# A minibinder on a pyridoxamine 5'-phosphate oxidase domain

The surface to keep in mind today belongs to a pyridoxamine 5'-phosphate oxidase N-terminal domain-containing protein. Our binder covered a patch where strands, short helices and loops come together, mixing aromatic and aliphatic side chains with hydroxyls and charges. Every structure and binding effect here was computed rather than measured, and may be mistaken.

Here is the target: MEVVEDTLDAELEDFLARPLFCHLGTESPDGPRVSPLWFLWEDGALWIIATRSDKTFPERIEADPRTAVSIVDFDPETGRVEHVGLRGRASVEPFDGDRGERLLTQYLGPDESEWDETFRGLDEVAERYVFVRFVPETVVERDQSYAGSL

And here is the starting binder, 74 residues with three helices: HSSKKLSKEELKEALLDLMFNGFDEKLSKEEYKQVLAYAKEIAERTGNPAVKAFAEQLELFLQENGWDIEEVEQ

Co-folded model of the target and the binder:
Amino acid sequence: MEVVEDTLDAELEDFLARPLFCHLGTESPDGPRVSPLWFLWEDGALWIIATRSDKTFPERIEADPRTAVSIVDFDPETGRVEHVGLRGRASVEPFDGDRGERLLTQYLGPDESEWDETFRGLDEVAERYVFVRFVPETVVERDQSYAGSL
Amino acid sequence: HSSKKLSKEELKEALLDLMFNGFDEKLSKEEYKQVLAYAKEIAERTGNPAVKAFAEQLELFLQENGWDIEEVEQ
Repeated sequence: MEVVEDTLDAELEDFLARPLFCHLGTESPDGPRVSPLWFLWEDGALWIIATRSDKTFPERIEADPRTAVSIVDFDPETGRVEHVGLRGRASVEPFDGDRGERLLTQYLGPDESEWDETFRGLDEVAERYVFVRFVPETVVERDQSYAGSL
Repeated sequence: HSSKKLSKEELKEALLDLMFNGFDEKLSKEEYKQVLAYAKEIAERTGNPAVKAFAEQLELFLQENGWDIEEVEQ
């Protein structure tokens, strides 16, 4: 992974552990698509749970693995703007229940008993899901913060 | 067609599919409204900011695609 720019004080791994959306850019015959998704940064890759169904972004990735990811953490009250931009390639991988649980923990918290029932038991229907594994080739890490509001 | 009321289990599946597909899921306008209401209910019940953010993003997506979320007339 080539670091093209780095003005961010936070370590990349710490930034990517925040419960933010990533915006995944994929190619399609009808032009580019952007999907807002939950993600897990693990083992040098960004992992995304996806549904095994027709005409979803995993199918686009299988046809064209070139992808880009933008992640922004923006606090308008303080003027804090932190941005990670990634370019690279993705692949479709088998769903892994343990990795899926770690991803959900990032967004739902460490105590699974407090999760809404909607998010529990993905392993019981694992055949519905795949992982998209995104491997970045280049990264931009920017602090674009401006003066805080009044 | 568009009058289908989703069961609790269908709502759970549809919500997860939207979260994981990045709004690629093909639902009817009425089904999208039901899933949005369900996401808002979860956000309110749990207080979870990530679920709240998802519900807000789904609502914005529906508005941008010209779907009226407010019932006005028949």

A script chose the mutations. Each variant was built on the best design so far, which I'll call the incumbent, and compared with it.

## Along the binder's helices

We began in the binder's first helix with Leu15 to Ser, which was expected to hurt badly. The leucine had only grazed the target's Thr118, yet with serine the binder could not be placed on the target with confidence. So faint a contact hardly explains that. Perhaps the leucine supported the binder's own fold, a job a small polar residue does poorly.

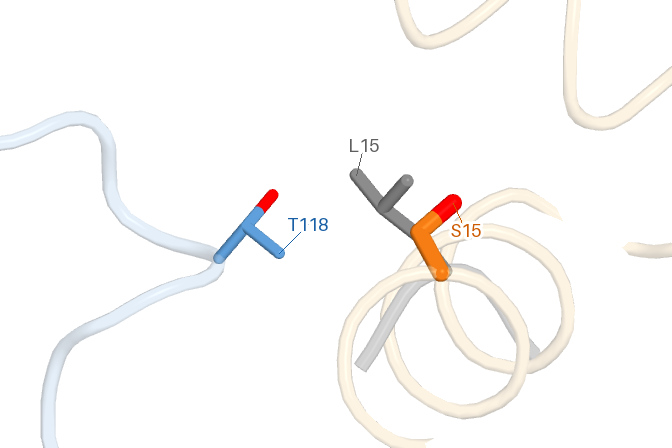
Leu15 to Ser near the target's Thr118, overlaid on the incumbent's pose, with the old side chain gray, the new one orange and target residues blue. Only one of the repeated predictions is pictured each time, with dashes for its possible hydrogen bonds; the text goes by what most predictions agree on, which may be fewer bonds.

The next variant combined Glu13 to Ala, Ile42 to Val and Ala53 to His, and the calculation strongly disfavored it. These positions sat one on each binder helix. Glu13 had formed a salt bridge with the target's Arg128, Ile42 had rested against its Asp116, and Ala53 against its Phe21. No reliable arrangement of the complex emerged, and we could not divide the blame among the mutations.

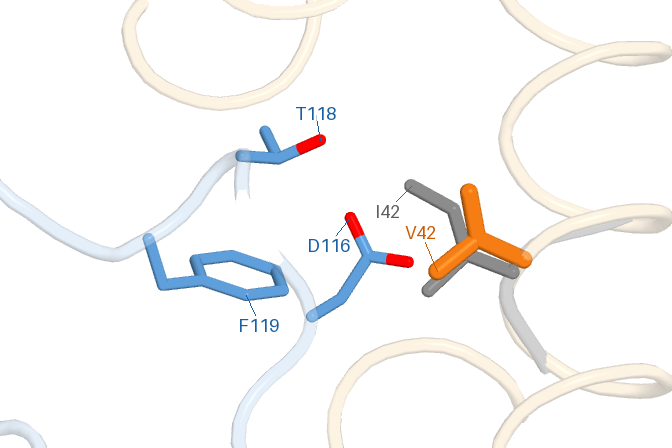
Ile42 to Val, overlaid on the incumbent's pose, with the target's Asp116, Thr118 and Phe119.

Lys26 to Ser, Ile42 to Ala and Asn48 to Gln came together, and were also expected to do great harm. The binder's Lys26, in a loop, had no lasting target contact. Its Asn48, in the loop after the second helix, had hydrogen-bonded to the backbone of the target's Tyr107. Shortening Ile42 or lengthening Asn48 could have spoiled the fit, but the binding mode became too uncertain to say.

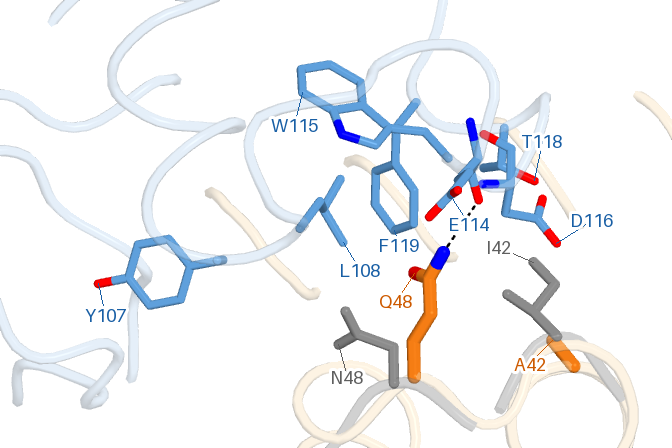
Asn48 to Gln and Ile42 to Ala, with target residues including Tyr107, Leu108 and Asp116.

Then came Leu15 to Asn, Phe20 to Met and Tyr38 to Trp, a set heavily disfavored by the calculation. On the binder's first helix, Phe20 had nestled among the target's Ile49, Ala50, Leu122 and Tyr129. On the second, Tyr38 had hydrogen-bonded to the target's Thr118. The variant gave up a flat ring, a hydroxyl and a hydrophobic leucine all at once, and had no dependable docked position. Any of those losses might have contributed.

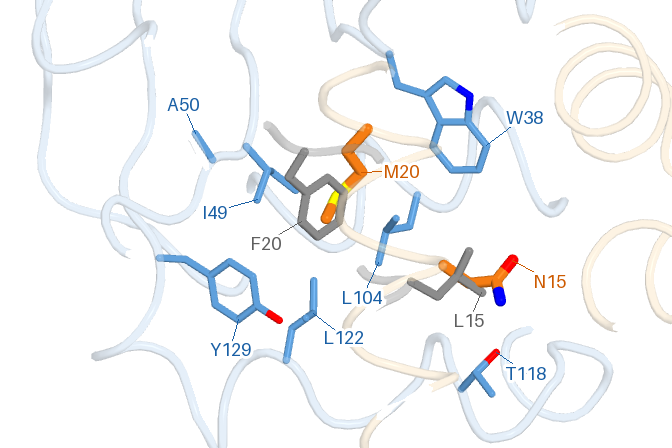
Phe20 to Met and Leu15 to Asn, with target residues including Ile49, Thr118, Leu122 and Tyr129.

## Around the target's Asp116 to Phe119

Arg45 to Val, alone in the binder's second helix, was expected to hurt severely. The arginine had made a salt bridge to the target's Asp116, and valine has neither the charge nor the reach for that. Since the prediction no longer settled on a convincing complex, I would infer that this charge pair helped hold the helix in place.

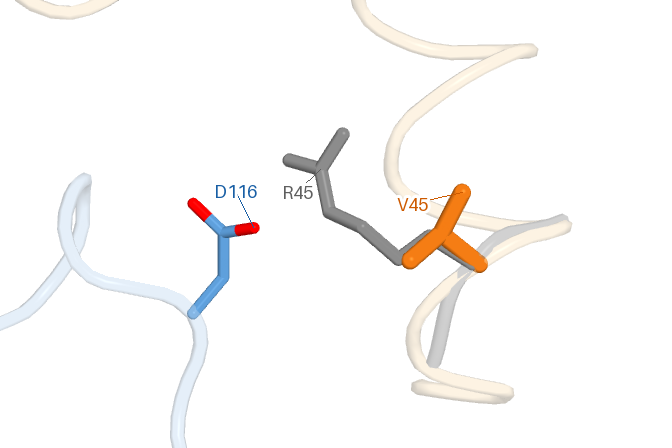
Arg45 to Val, overlaid on the incumbent's pose, with the target's Asp116.

The calculation also strongly disfavored Tyr38 to Thr on that helix. The tyrosine's hydrogen bond to the target's Thr118 disappeared, and threonine kept no consistent contact with the target. Both side chains carry a hydroxyl, but tyrosine holds it at the far end of a rigid ring. Placing that group at the right distance probably mattered. The starting design was still the incumbent.

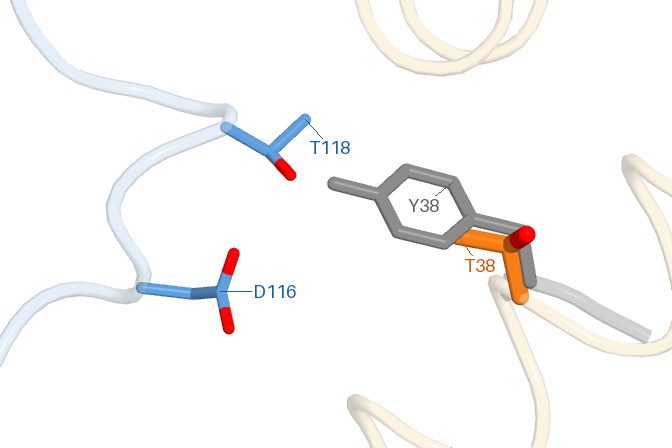
Tyr38 to Thr, with the target's Asp116 and Thr118.

Back on the binder's first helix, Met19 to Val was expected to help. Methionine had lain against the target's Trp38 and Phe119, while valine touched only Trp38. The contacts alone don't explain the gain. Possibly a compact side chain sat more comfortably beside the tryptophan, with less flexibility to lose on binding. This variant became the incumbent, and Val19 was carried forward.

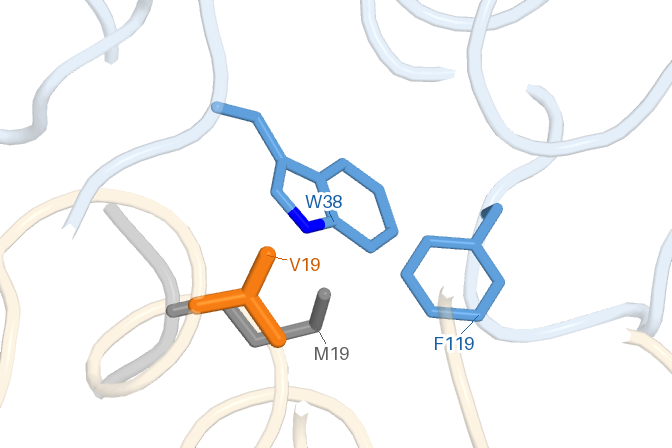
Met19 to Val, with the target's Trp38 and Phe119.

Lys12 to Asn, earlier in the same helix, was disfavored by the calculation. Lysine had stretched along the target's Glu117 and Thr118, forming a salt bridge with the glutamate. Asparagine stayed against Thr118 and hydrogen-bonded to it, but lost Glu117. The new bond apparently did not repay the loss of a long, positive side chain at this acidic edge.

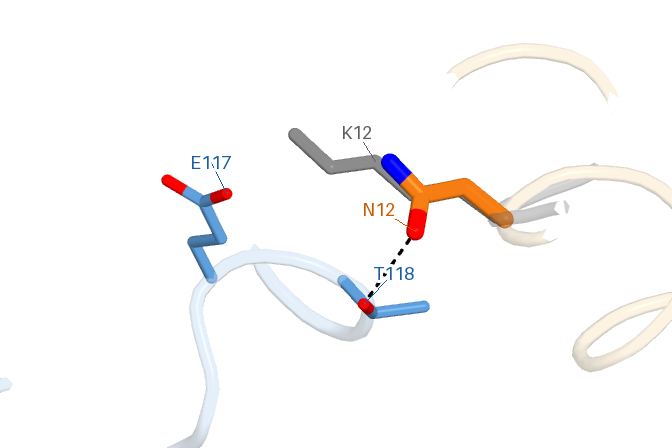
Lys12 to Asn, with the target's Glu117 and Thr118.

With Ile42 to Lys, in the binder's second helix, the expected damage was large. Isoleucine had leaned on the target's Asp116, so you might have imagined lysine pairing with that acid. Instead, the model could not position the binder reliably. Perhaps the site needed isoleucine's hydrophobic bulk, for the interface or for the fold. The earlier valine and alanine variants fitted that idea, although both carried other mutations.

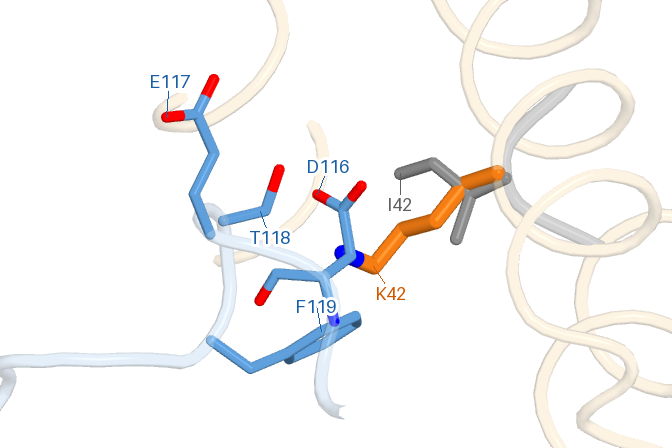
Ile42 to Lys, overlaid on the incumbent's pose, with the target's Asp116, Glu117, Thr118 and Phe119.

## The rim and the hydrophobic pocket

In the binder's loop, Asn48 to Phe was expected to hurt. In this incumbent, asparagine touched the target's Leu108 as well as bonding to the Tyr107 backbone. Phenylalanine lost that bond, kept Leu108 and reached the target's Glu114 and Trp115. Elsewhere, the binder's Asp24 gained contact with the target's Thr56, and its Ala50 with the target's Trp38. Despite the wider contact, a bulky ring seemed a poor match for this spot.

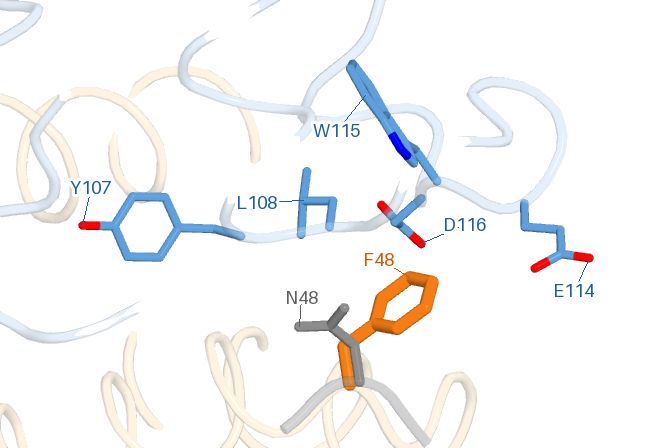
Asn48 to Phe, with target residues including Tyr107, Leu108, Glu114 and Trp115.

Glu13 to Lys reversed a charge on the binder's first helix and was expected to make little difference. By now the glutamate only brushed the target's Arg128. Lysine lay against that arginine, bringing like charges together, and the binder's Lys26 also came close to the target's Lys55. Flexible side chains may have eased the repulsion by turning toward water. The incumbent kept Glu13.

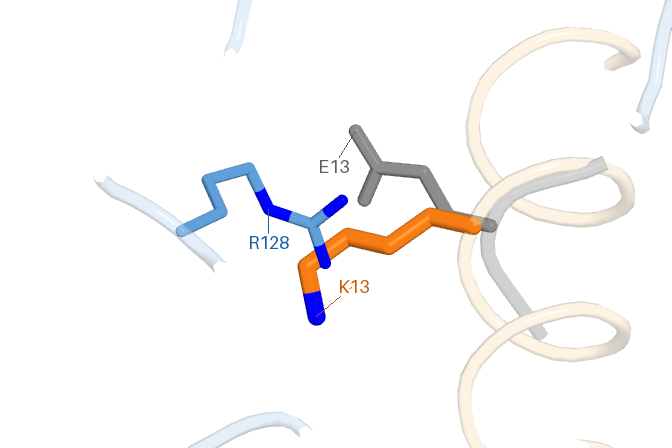
Glu13 to Lys, with the target's Arg128.

The calculation was likewise indifferent to Leu16 to Ile, one turn along. Both side chains sat against the target's Thr118 and Phe119, and in the variant the binder's Val19 touched Phe119 too. Hydrophobic volume seemed to matter more here than where the side chain branched. With no clear advantage, the mutation was not kept.

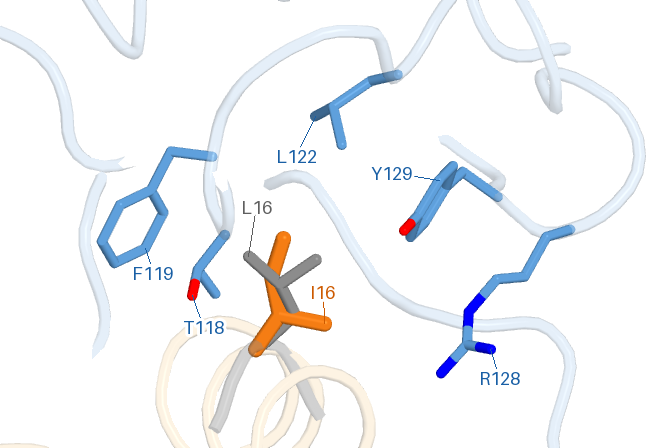
Leu16 to Ile, with target residues including Thr118 and Phe119.

Phe20 to Arg, another turn along, was expected to hurt a great deal. The incumbent's phenylalanine occupied a pocket lined by the target's Ile49, Leu104, Leu122 and Tyr129, and with arginine no trustworthy complex was found. Burying a charge among such residues means stripping away its water with little in return. That, together with losing a well-fitting ring, was the likely cause.

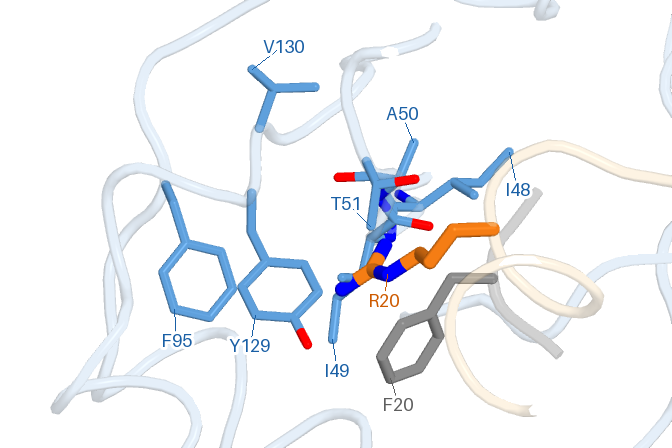
Phe20 to Arg, overlaid on the incumbent's pose, with target residues including Ile49, Ala50 and Tyr129.

We returned to the binder's loop with Asn48 to Ser, which the calculation neither favored nor disfavored. Serine made only glancing contact with the target's Tyr107 and Leu108, and the backbone hydrogen bond was gone. So that bond appeared dispensable, and the trouble with phenylalanine more likely lay in its bulk or hydrophobicity. Asn48 stayed.

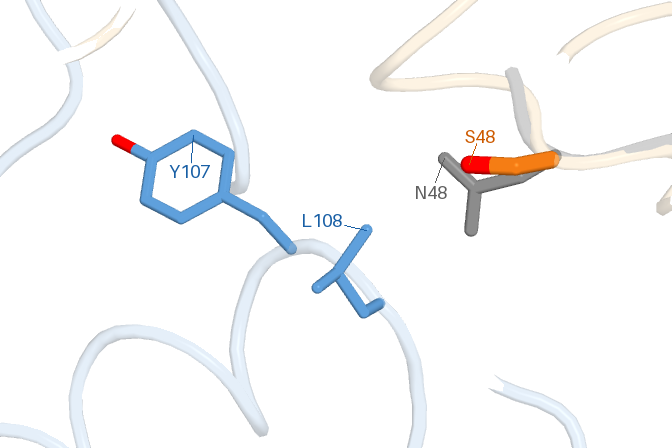
Asn48 to Ser, with the target's Tyr107 and Leu108.

On the binder's third helix, Ala53 to Phe was disfavored. Both residues touched the target's Phe21, but in the variant the binder's Gln57 lost its own contact with that ring. I suspect the larger side chain crowded a place where alanine had let the helix lie close.

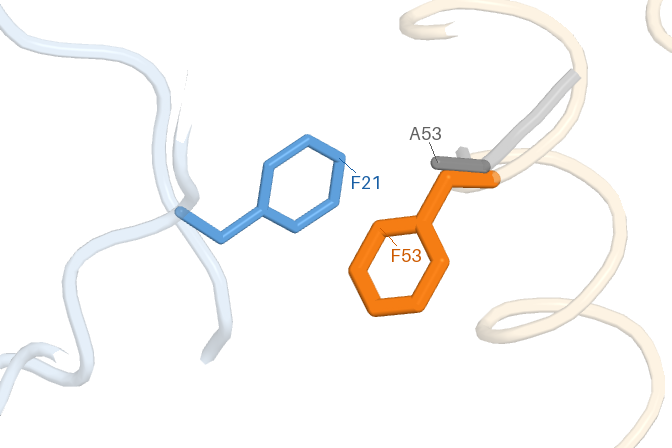
Ala53 to Phe, with the target's Phe21.

Phe20 to Trp, Asn48 to Tyr and Ala53 to Ile were made together, and the calculation came down hard against them. Tryptophan stayed in the pocket, reaching the target's Trp38 but losing Leu122. Tyrosine kept the target's Leu108, exchanged Tyr107 for Asp116 and Phe119, and bonded to the Asp116 backbone. Isoleucine still touched the target's Phe21.

The neighbors shifted too. The binder's Ile42 moved from the target's Asp116 to Thr118, its Leu16 lost Thr118, and its Ala50 lost Tyr107. Its Lys12 and Thr46 found the target's Arg120 backbone and Asp116, respectively. The added bulk may have reseated the binder, though no single mutation could be held responsible.

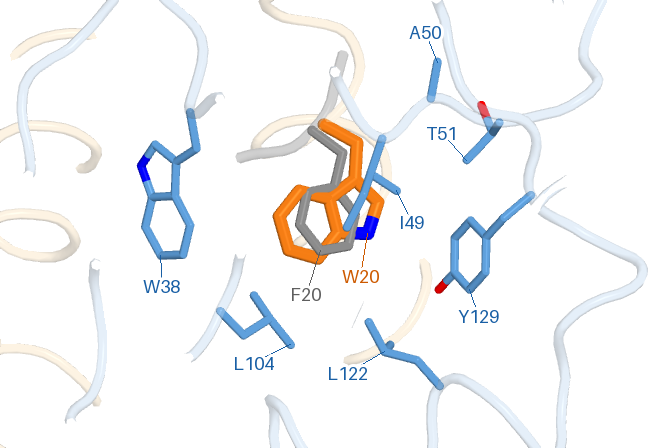
Phe20 to Trp, with target residues including Trp38, Ile49, Leu104, Leu122 and Tyr129.

## The binder's loops

Ser2 to Gly, Glu25 to Val and Thr in place of Ile69 made up a variant that the calculation favored. All sat in binder loops, and positions 2 and 69 had no regular target contact before or after. Glu25 had skimmed the target's Thr51 and Ser53, whereas valine skimmed its Thr56. Nearby, the binder's Asp17 recovered a hydrogen bond to the target's Thr51 that the starting design had made. That may have contributed, but these small shifts don't fully explain the gain or credit any one mutation. All three were kept.

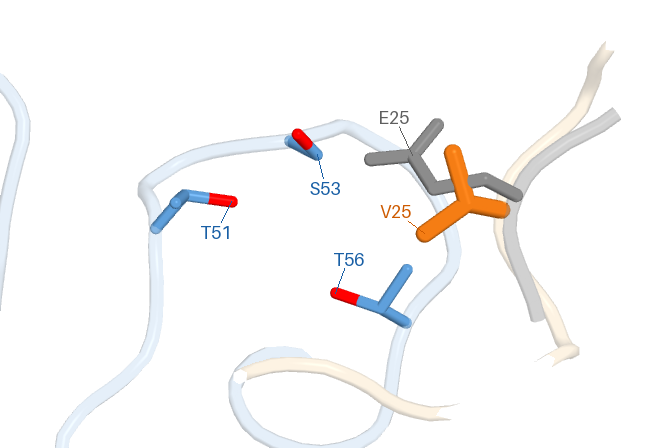
Glu25 to Val, with the target's Thr51, Ser53 and Thr56.

## The interface as a whole

That variant was the best overall. It carried Gly2, Val19, Val25 and Thr69, had a confidently modelled interface, and was predicted to bind better than the starting design.

Here is its sequence: HGSKKLSKEELKEALLDLVFNGFDVKLSKEEYKQVLAYAKEIAERTGNPAVKAFAEQLELFLQENGWDTEEVEQ

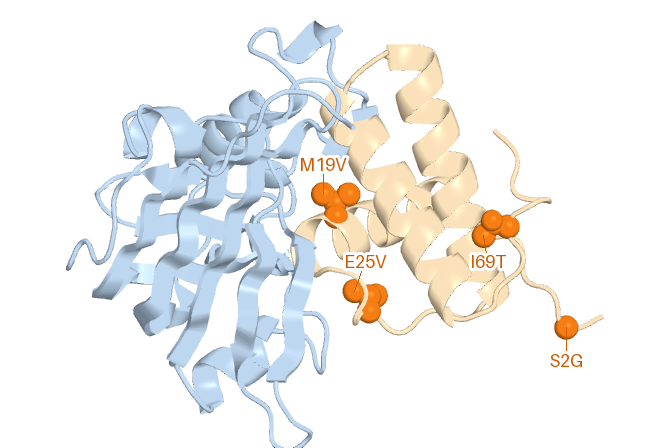
The whole final complex, with the target pale blue, the binder pale orange and side chains that differ from the start as orange spheres.

So what did this target want? The predictions favored a hydrophobic center on the binder's first helix: Phe20 in the pocket by the target's Ile49 and Tyr129, leucine or isoleucine at 16 against its Phe119, and compact Val19 against its Trp38. They also favored keeping Leu15, although it scarcely met the target.

Along the target's Asp116, Glu117 and Thr118, they favored long, positive side chains at binder positions 12 and 45, a far-reaching hydroxyl on Tyr38, and hydrophobic Ile42. Binder position 48 suited a small polar residue, position 53 suited alanine, and position 13 tolerated either charge.

The final model also paired the binder's Asp17 with the target's Arg128, its Asp24 with the target's Arg33 and Arg60, and its Asn21 with the target's Thr51 and Thr56, although those binder positions were never varied.

On these predictions, I would avoid a positive charge at binder position 20 or 42, short replacements at 12, 38 or 45, a small polar residue at 15, and large rings at 48 or 53, even where they add contact.